Q: The target is a lipoyl-binding domain-containing protein from Bacteroidales.

Target sequence: MSNTKYEKLQIDGVEYKTTFTSKWINRKKWEEPNLNLIESHIPGTILNINVKEGQEVEADDVLLTLQAMKMNNKITAPFSAKIKKIYVKAGDQIAKDTLMIELEE

Starting minibinder: GVINIGGPDGVPVIVEDPQGNTMTLIFPDENPPPPLENVLRTIRIVRPLLPERDVRRLFREFDRLRRERMPPERLEMRMIARIGAYALRAALQ

Predicted complex (target, then binder):
Amino acid sequence: MSNTKYEKLQIDGVEYKTTFTSKWINRKKWEEPNLNLIESHIPGTILNINVKEGQEVEADDVLLTLQAMKMNNKITAPFSAKIKKIYVKAGDQIAKDTLMIELEE
Amino acid sequence: GVINIGGPDGVPVIVEDPQGNTMTLIFPDENPPPPLENVLRTIRIVRPLLPERDVRRLFREFDRLRRERMPPERLEMRMIARIGAYALRAALQ
Repeated sequence: MSNTKYEKLQIDGVEYKTTFTSKWINRKKWEEPNLNLIESHIPGTILNINVKEGQEVEADDVLLTLQAMKMNNKITAPFSAKIKKIYVKAGDQIAKDTLMIELEE
Repeated sequence: GVINIGGPDGVPVIVEDPQGNTMTLIFPDENPPPPLENVLRTIRIVRPLLPERDVRRLFREFDRLRRERMPPERLEMRMIARIGAYALRAALQ
């Protein structure tokens, strides 16, 4: 069965149409990961931590800076949350997939 | 325009404005990330092309739809459409 779906939306008075073909609709799906766990996806060094436990943050607020591959990577909040626990400190060298911050909604 | 989210031989999602300008986002066709992770990943990839105001709007909309408990697959489609529209608009400026 071939399905095409559309999303229509207005941004600042302009209407956009987005087309999702049956190939998109029929993609294999996974279970959602726990998005409250902020993990590094690359090894690196923690340069600074911009938040404290108990602090409320909004989407895209900077949580910490990770130096990796000779670049400073800002790690931001994916959504509004409260900082539940911070597992790292400035100066730490961490491996890939290290848990850095846990959020709570 | 074309933005590669997951490889050149992937699944196209096509955004069109009223003038017929288009932006195509190409997603992986096998082993895609979970819906909510895919949204966040797509924002990160498109972020360099957008004004910071629009990036913040994207994160706020993502947060709002999650709080409304929109089903993840529907949330994914809504957000991908919004990201693509912002990217198309930015490309024309």

Every structure and outcome here is computed, and none comes from measurement.

The binder's loop residue Pro34 rests against the target's Trp30 and Pro33. What does P34G do to binding?

A: It is predicted to strengthen binding, so this variant becomes the reference, the design that further substitutions build on and are compared with. Gly34 only grazes target Trp30, and binder Leu40 loses contact with target Pro78. These losses don't explain the gain, though glycine may let the loop relax.

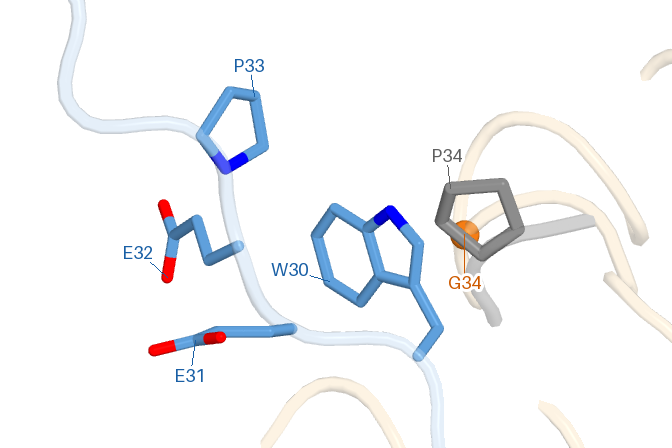
P34G near target Trp30, Glu32 and Pro33, with the old side chain gray, the new one orange and target residues blue. Each close-up shows one of several predicted models, with close polar atoms joined by dashes; the description keeps to bonds found in a majority of the models.

Q: In the binder, strand residue Val15 touches target Tyr16 and Thr18, helix residue Tyr86 touches target Ile11, and loop residue Pro33 has no steady partner. Does combining V15N, P33L and Y86W give stronger binding?

A: No, predicted binding weakens, and the reference stays. The variant cannot be placed reliably on the target, and no single substitution can be blamed.

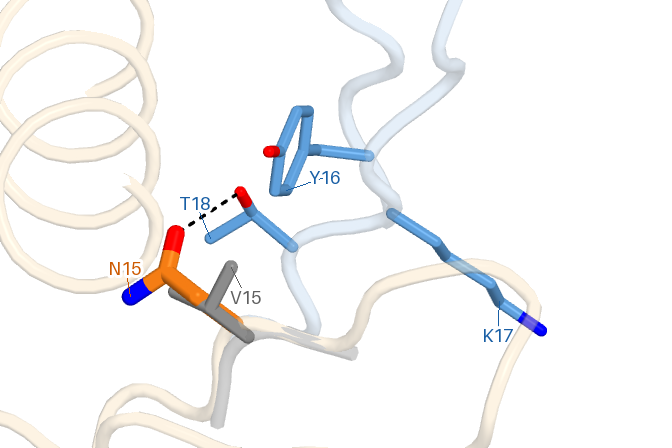
V15N with target Tyr16, Lys17 and Thr18.

Q: The binder's loop residue Asp29 just brushes target Lys23. Evaluate D29N against the reference.

A: It probably matches the reference and is not kept. Asn29 makes only glancing contact with target Lys23 and Arg27, suggesting that the negative charge contributes little here.

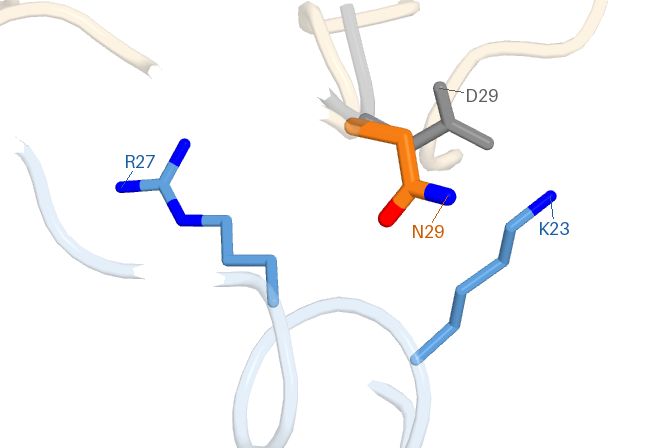
D29N with target Lys23 and Arg27.

Q: Val11, on the binder's second strand, lies against target Lys23 and Trp24. What does V11T do to binding?

A: Nothing notable; predicted binding holds steady, and valine stays. Threonine reaches the same residues, probably because it shares valine's size and branched shape.

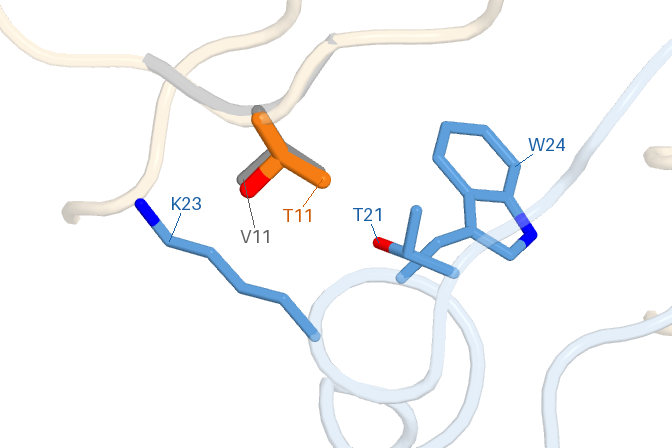
V11T with target Thr21, Lys23 and Trp24, the old binder overlaid on the new pose.

Q: The binder's strand residue Pro12 grazes target Thr19 and Thr21. On its third helix, Glu76 touches target Trp24 and forms a salt bridge with Arg27, while Arg89 forms one with target Asp12. Do P12I, E76R and R89Y together strengthen binding?

A: No, predicted binding weakens sharply, and they are dropped. No dependable bound arrangement emerges. Removing the charges behind both salt bridges is a plausible cause, but the substitutions' effects cannot be separated.

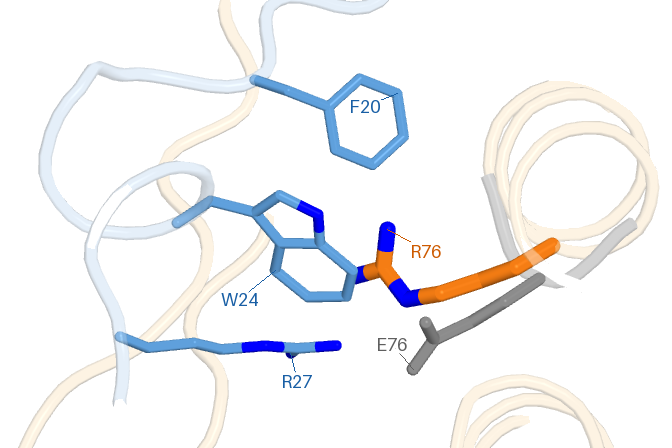
E76R with target Phe20, Trp24 and Arg27, the variant overlaid on the earlier design's pose.

Q: Evaluate V15T, at the binder strand position where valine contacts target Tyr16 and Thr18.

A: It probably outperforms the reference, and replaces it. Thr15 still meets Tyr16 and now hydrogen-bonds to Thr18, so a hydroxyl on a valine-shaped side chain seems to suit this partly polar spot. Binder Leu36 and Glu37 also gain backbone hydrogen bonds to target Glu32, which may add to the benefit.

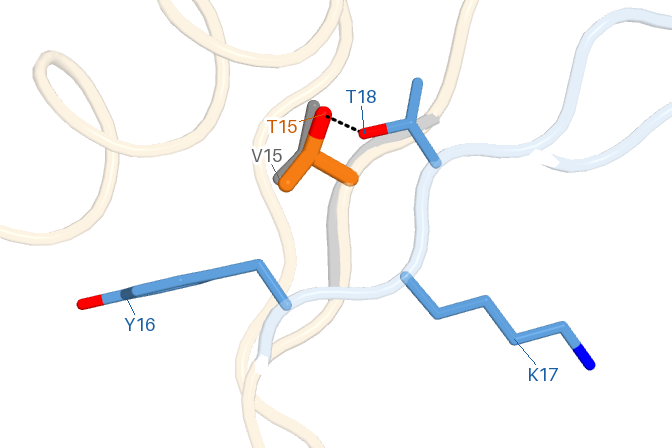
V15T with target Tyr16, Lys17 and Thr18, the old binder overlaid on the new pose.

Q: The binder's loop residue Pro33 now skims target Trp30. What does P33H do to binding?

A: It weakens predicted binding, so proline stays. Histidine skims Trp30 too, but binder Leu36 and Glu37 lose their hydrogen bonds to target Glu32. Proline's rigidity may help position the helix that follows.

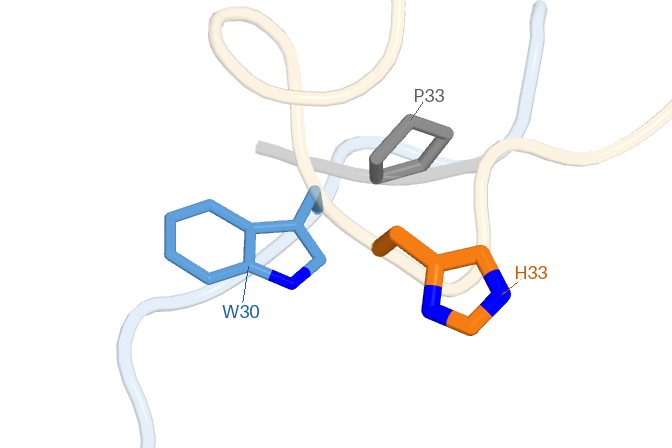
P33H with target Trp30.

Q: The binder's strand residue Glu16 pairs backbones with target Lys17. In its helices, Asp63 touches target Phe79 and hydrogen-bonds to Ser80, and Ala81 meets target Glu7 and Thr18. Do E16D, D63E and A81M bring about stronger binding?

A: No, modelled binding weakens, and none is kept. Asp16 preserves the pairing and Met81 additionally reaches target Lys8, Leu9 and Phe20, but Glu63 has no steady partner, and binder Leu36 loses target Glu32 and Leu35. Glutamate may be too long, or methionine too bulky; neither is isolated.

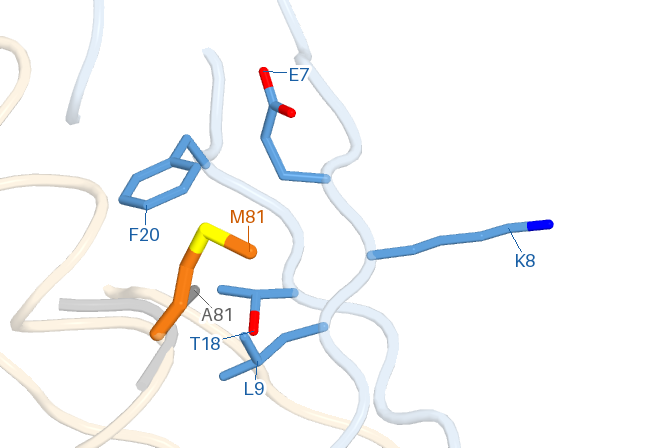
A81M with target Glu7, Lys8, Leu9, Thr18 and Phe20.

Q: Evaluate D29N on the current reference, where the binder's Asp29 has no lasting target contact.

A: It probably matches the reference, which stays. Asn29 again only brushes target Lys23 and Arg27, so little is gained or lost.

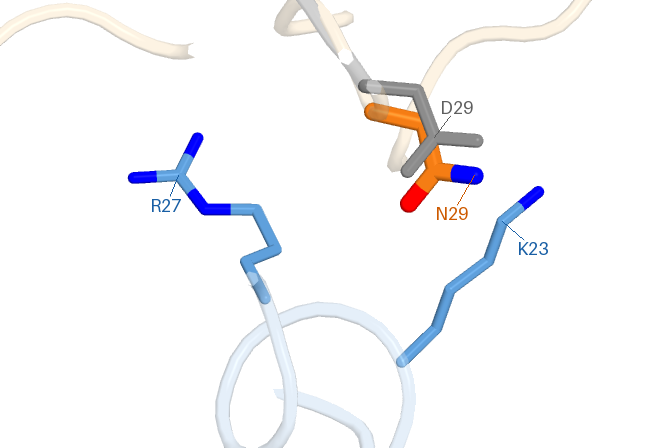
D29N with target Lys23 and Arg27.

Q: Pro35 begins the binder's first helix and lightly contacts target Glu32. What does P35N do to binding?

A: It greatly weakens predicted binding and is discarded. The variant has no trustworthy placement on the target. So light a contact hardly explains this; proline may instead stabilize the start of the helix.

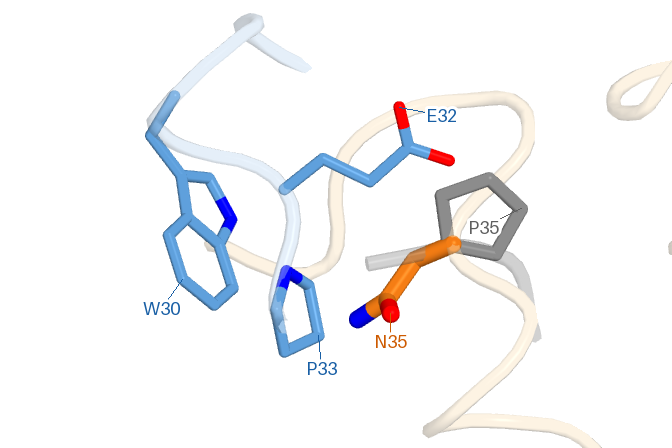
P35N with target Trp30, Glu32 and Pro33.

Q: Arg66, on the binder's second helix, lies against target Phe79 and forms a salt bridge with Glu105. Does R66E give stronger binding?

A: No, binding is expected to weaken, so arginine stays. Glu66 finds no steady partner, and binder Leu36 loses target Glu32 and Leu35. Glutamate probably lacks both the reach and the positive charge this site favors.

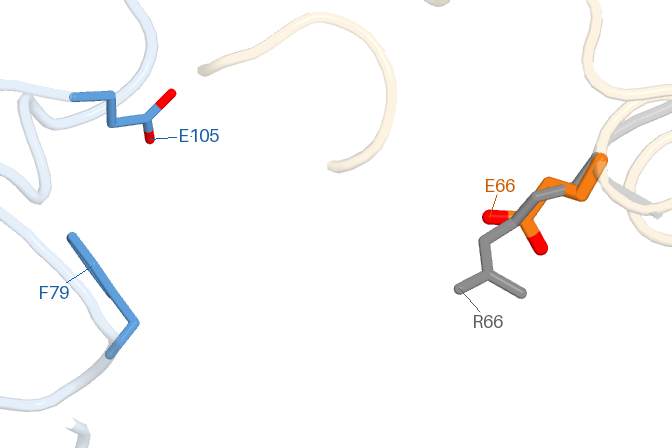
R66E with target Phe79 and Glu105.

Q: Arg82, on the binder's third helix, grazes target Leu9 and Ile11. Evaluate R82L.

A: It probably performs like the reference and is not adopted. Leucine settles against both hydrophobic residues, and binder Ala85 also reaches Ile11, yet the added contacts bring no clear benefit.

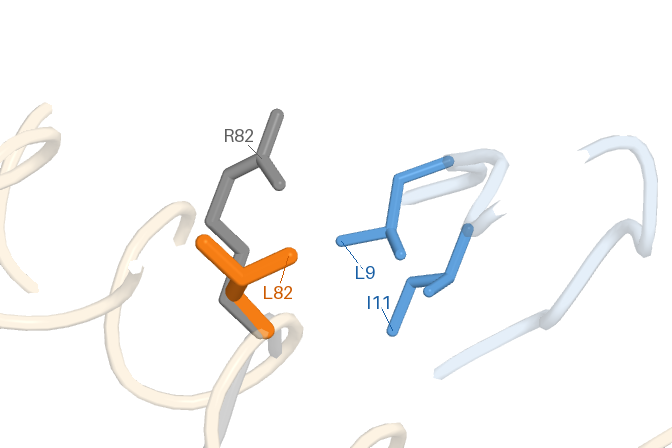
R82L with target Leu9 and Ile11.

Q: What does P33Y do to binding, at the binder loop proline that skims target Trp30?

A: It weakens predicted binding greatly, and proline stays. Tyrosine makes no closer contact with Trp30, while the hydrogen bonds from binder Leu36 and Glu37 to target Glu32 disappear. As with histidine, altered loop shape is a likely cause.

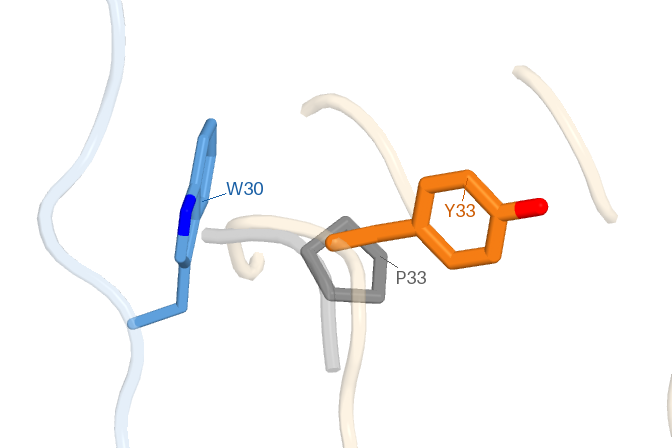
P33Y with target Trp30.

Q: The binder's loop residue Pro18 rests on target Val14 and Glu15. Does P18A strengthen binding?

A: No; computed binding matches the reference, which is retained. Ala18 merely brushes Glu15, while binder Phe59 gains target Pro78 and binder Ala85 gains target Ile11, perhaps offsetting the loss.

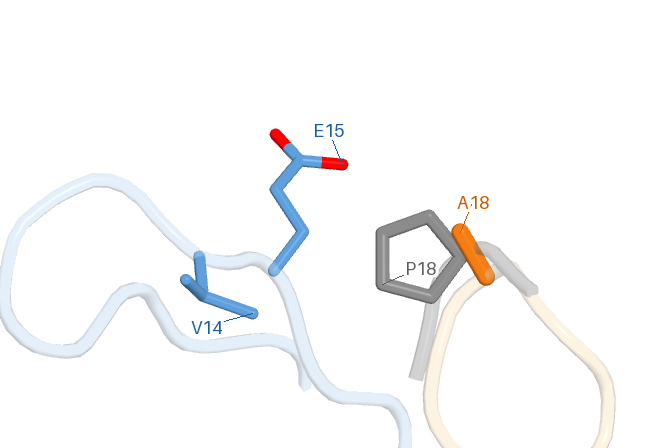
P18A with target Val14 and Glu15.

Q: Evaluate R66P, replacing the binder helix arginine that meets target Phe79 and Glu105.

A: It probably falls far below the reference and is dropped. Pro66 holds neither contact, and binder Leu36 again loses target Glu32 and Leu35. Proline may also distort the helix, which would explain a heavier cost than glutamate's.

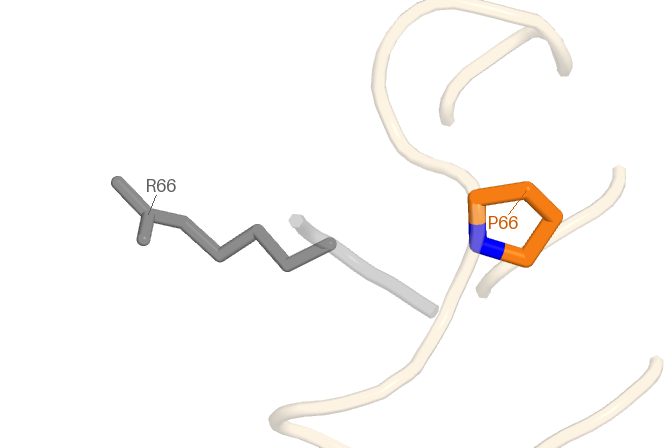
R66P, the old binder overlaid on the new pose, with no target residue close enough to draw.

Q: Phe59, on the same binder helix, sits against target Ala59 and Asp60. What does F59Y do to binding?

A: It strengthens predicted binding and gives the new reference. Tyr59 keeps both contacts and adds target Pro78, while binder Arg44 now touches and hydrogen-bonds to target His41. The slightly longer, more polar aromatic side chain may fit this mixed surface better.

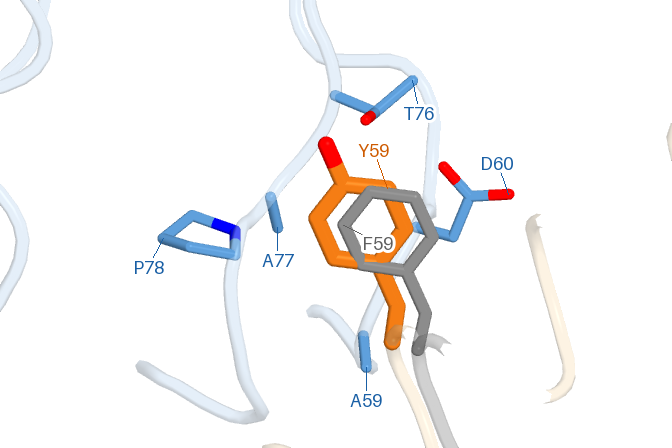
F59Y with target Ala59, Asp60 and Pro78.

Q: Binder Pro33 still skims target Trp30. Does P33H give stronger binding than this reference?

A: No, predicted binding drops steeply, and the variant is set aside. His33 only grazes Trp30, binder Pro32 loses its contact there, and binder Arg44 loses target His41. This again suggests a structural role for the proline.

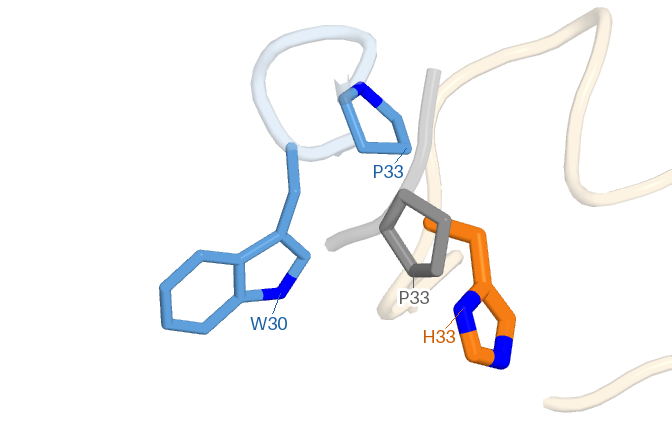
P33H with target Trp30 and Pro33.

Q: The binder's strand residue Val13 touches target Phe20 and Trp24. In its loop, Asp29 now forms a salt bridge with target Lys23, and Asn31 has no steady partner. Evaluate V13I, D29N and N31G together.

A: The variant probably outperforms the reference and takes its place. Ile13 keeps both aromatic partners, Asn29 hydrogen-bonds to Lys23, and Gly31 brushes target Trp30, though some packing against target Ser80 and Leu9 is lost. Isoleucine may fill its site better, or glycine may ease the loop. D29N alone is neutral in earlier references, but no substitution can be credited individually.

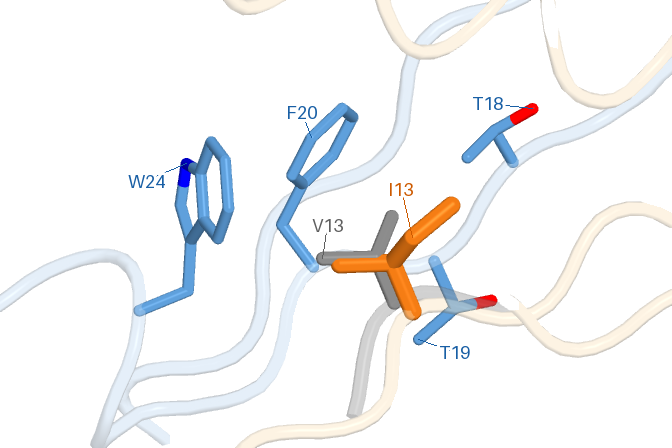
V13I with target Thr18, Thr19, Phe20 and Trp24.

Q: In the binder, strand residue Val11 meets target Lys23 and Trp24, loop residue Pro32 grazes target Arg27 and Trp30, and helix residue Leu40 touches target Pro78. What do V11T, P32E and L40Y do to binding?

A: They severely weaken predicted binding and are rejected. The binder's position on the target becomes uncertain. V11T alone is neutral in an earlier reference, so the lost proline or the bulkier tyrosine seems the likelier cause.

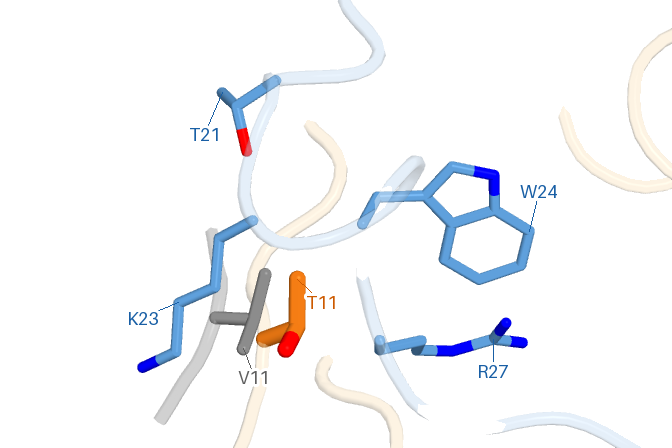
V11T with target Thr21, Lys23, Trp24 and Arg27.

Q: Which design is best overall?

A: The one carrying V13I, V15T, D29N, N31G, P34G and F59Y. It is predicted to bind far better than the starting design, with a confidently modelled interface.

Final sequence: GVINIGGPDGVPIITEDPQGNTMTLIFPNEGPPGPLENVLRTIRIVRPLLPERDVRRLYREFDRLRRERMPPERLEMRMIARIGAYALRAALQ

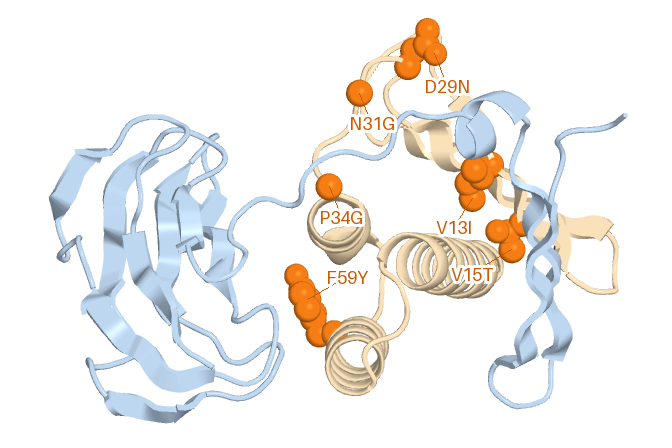
The final complex, with the target pale blue, the binder pale orange and side chains that differ from the start as orange spheres.

Q: What does this target want from a binder?

A: The predictions favor a binder strand whose Ile14 and Glu16 pair backbones with target Thr19 and Lys17. Alongside, hydrophobic binder residues Ile13, Phe27, Met77 and Ile80 cover the target's Phe20 and Trp24 patch, and a small hydroxyl side chain at binder position 15 hydrogen-bonds to target Thr18.

Around target Pro78, Phe79 and Ser80, they favor a binder helix with tyrosine at 59, a short hydrogen-bonding aspartate at 63, and arginine at 66 reaching target Glu105. Other binder arginines pair with target Asp12, Asp60 and Asp61. In the binder's loop, they favor glycine at 34 between Pro33 and Pro35, with the following backbone hydrogen-bonded to target Glu32.

They disfavor replacing those two prolines, however lightly these touch the target, and putting an acid or a proline at binder position 66. Extra hydrophobic contact alone, as at binder position 82, need not improve predicted binding.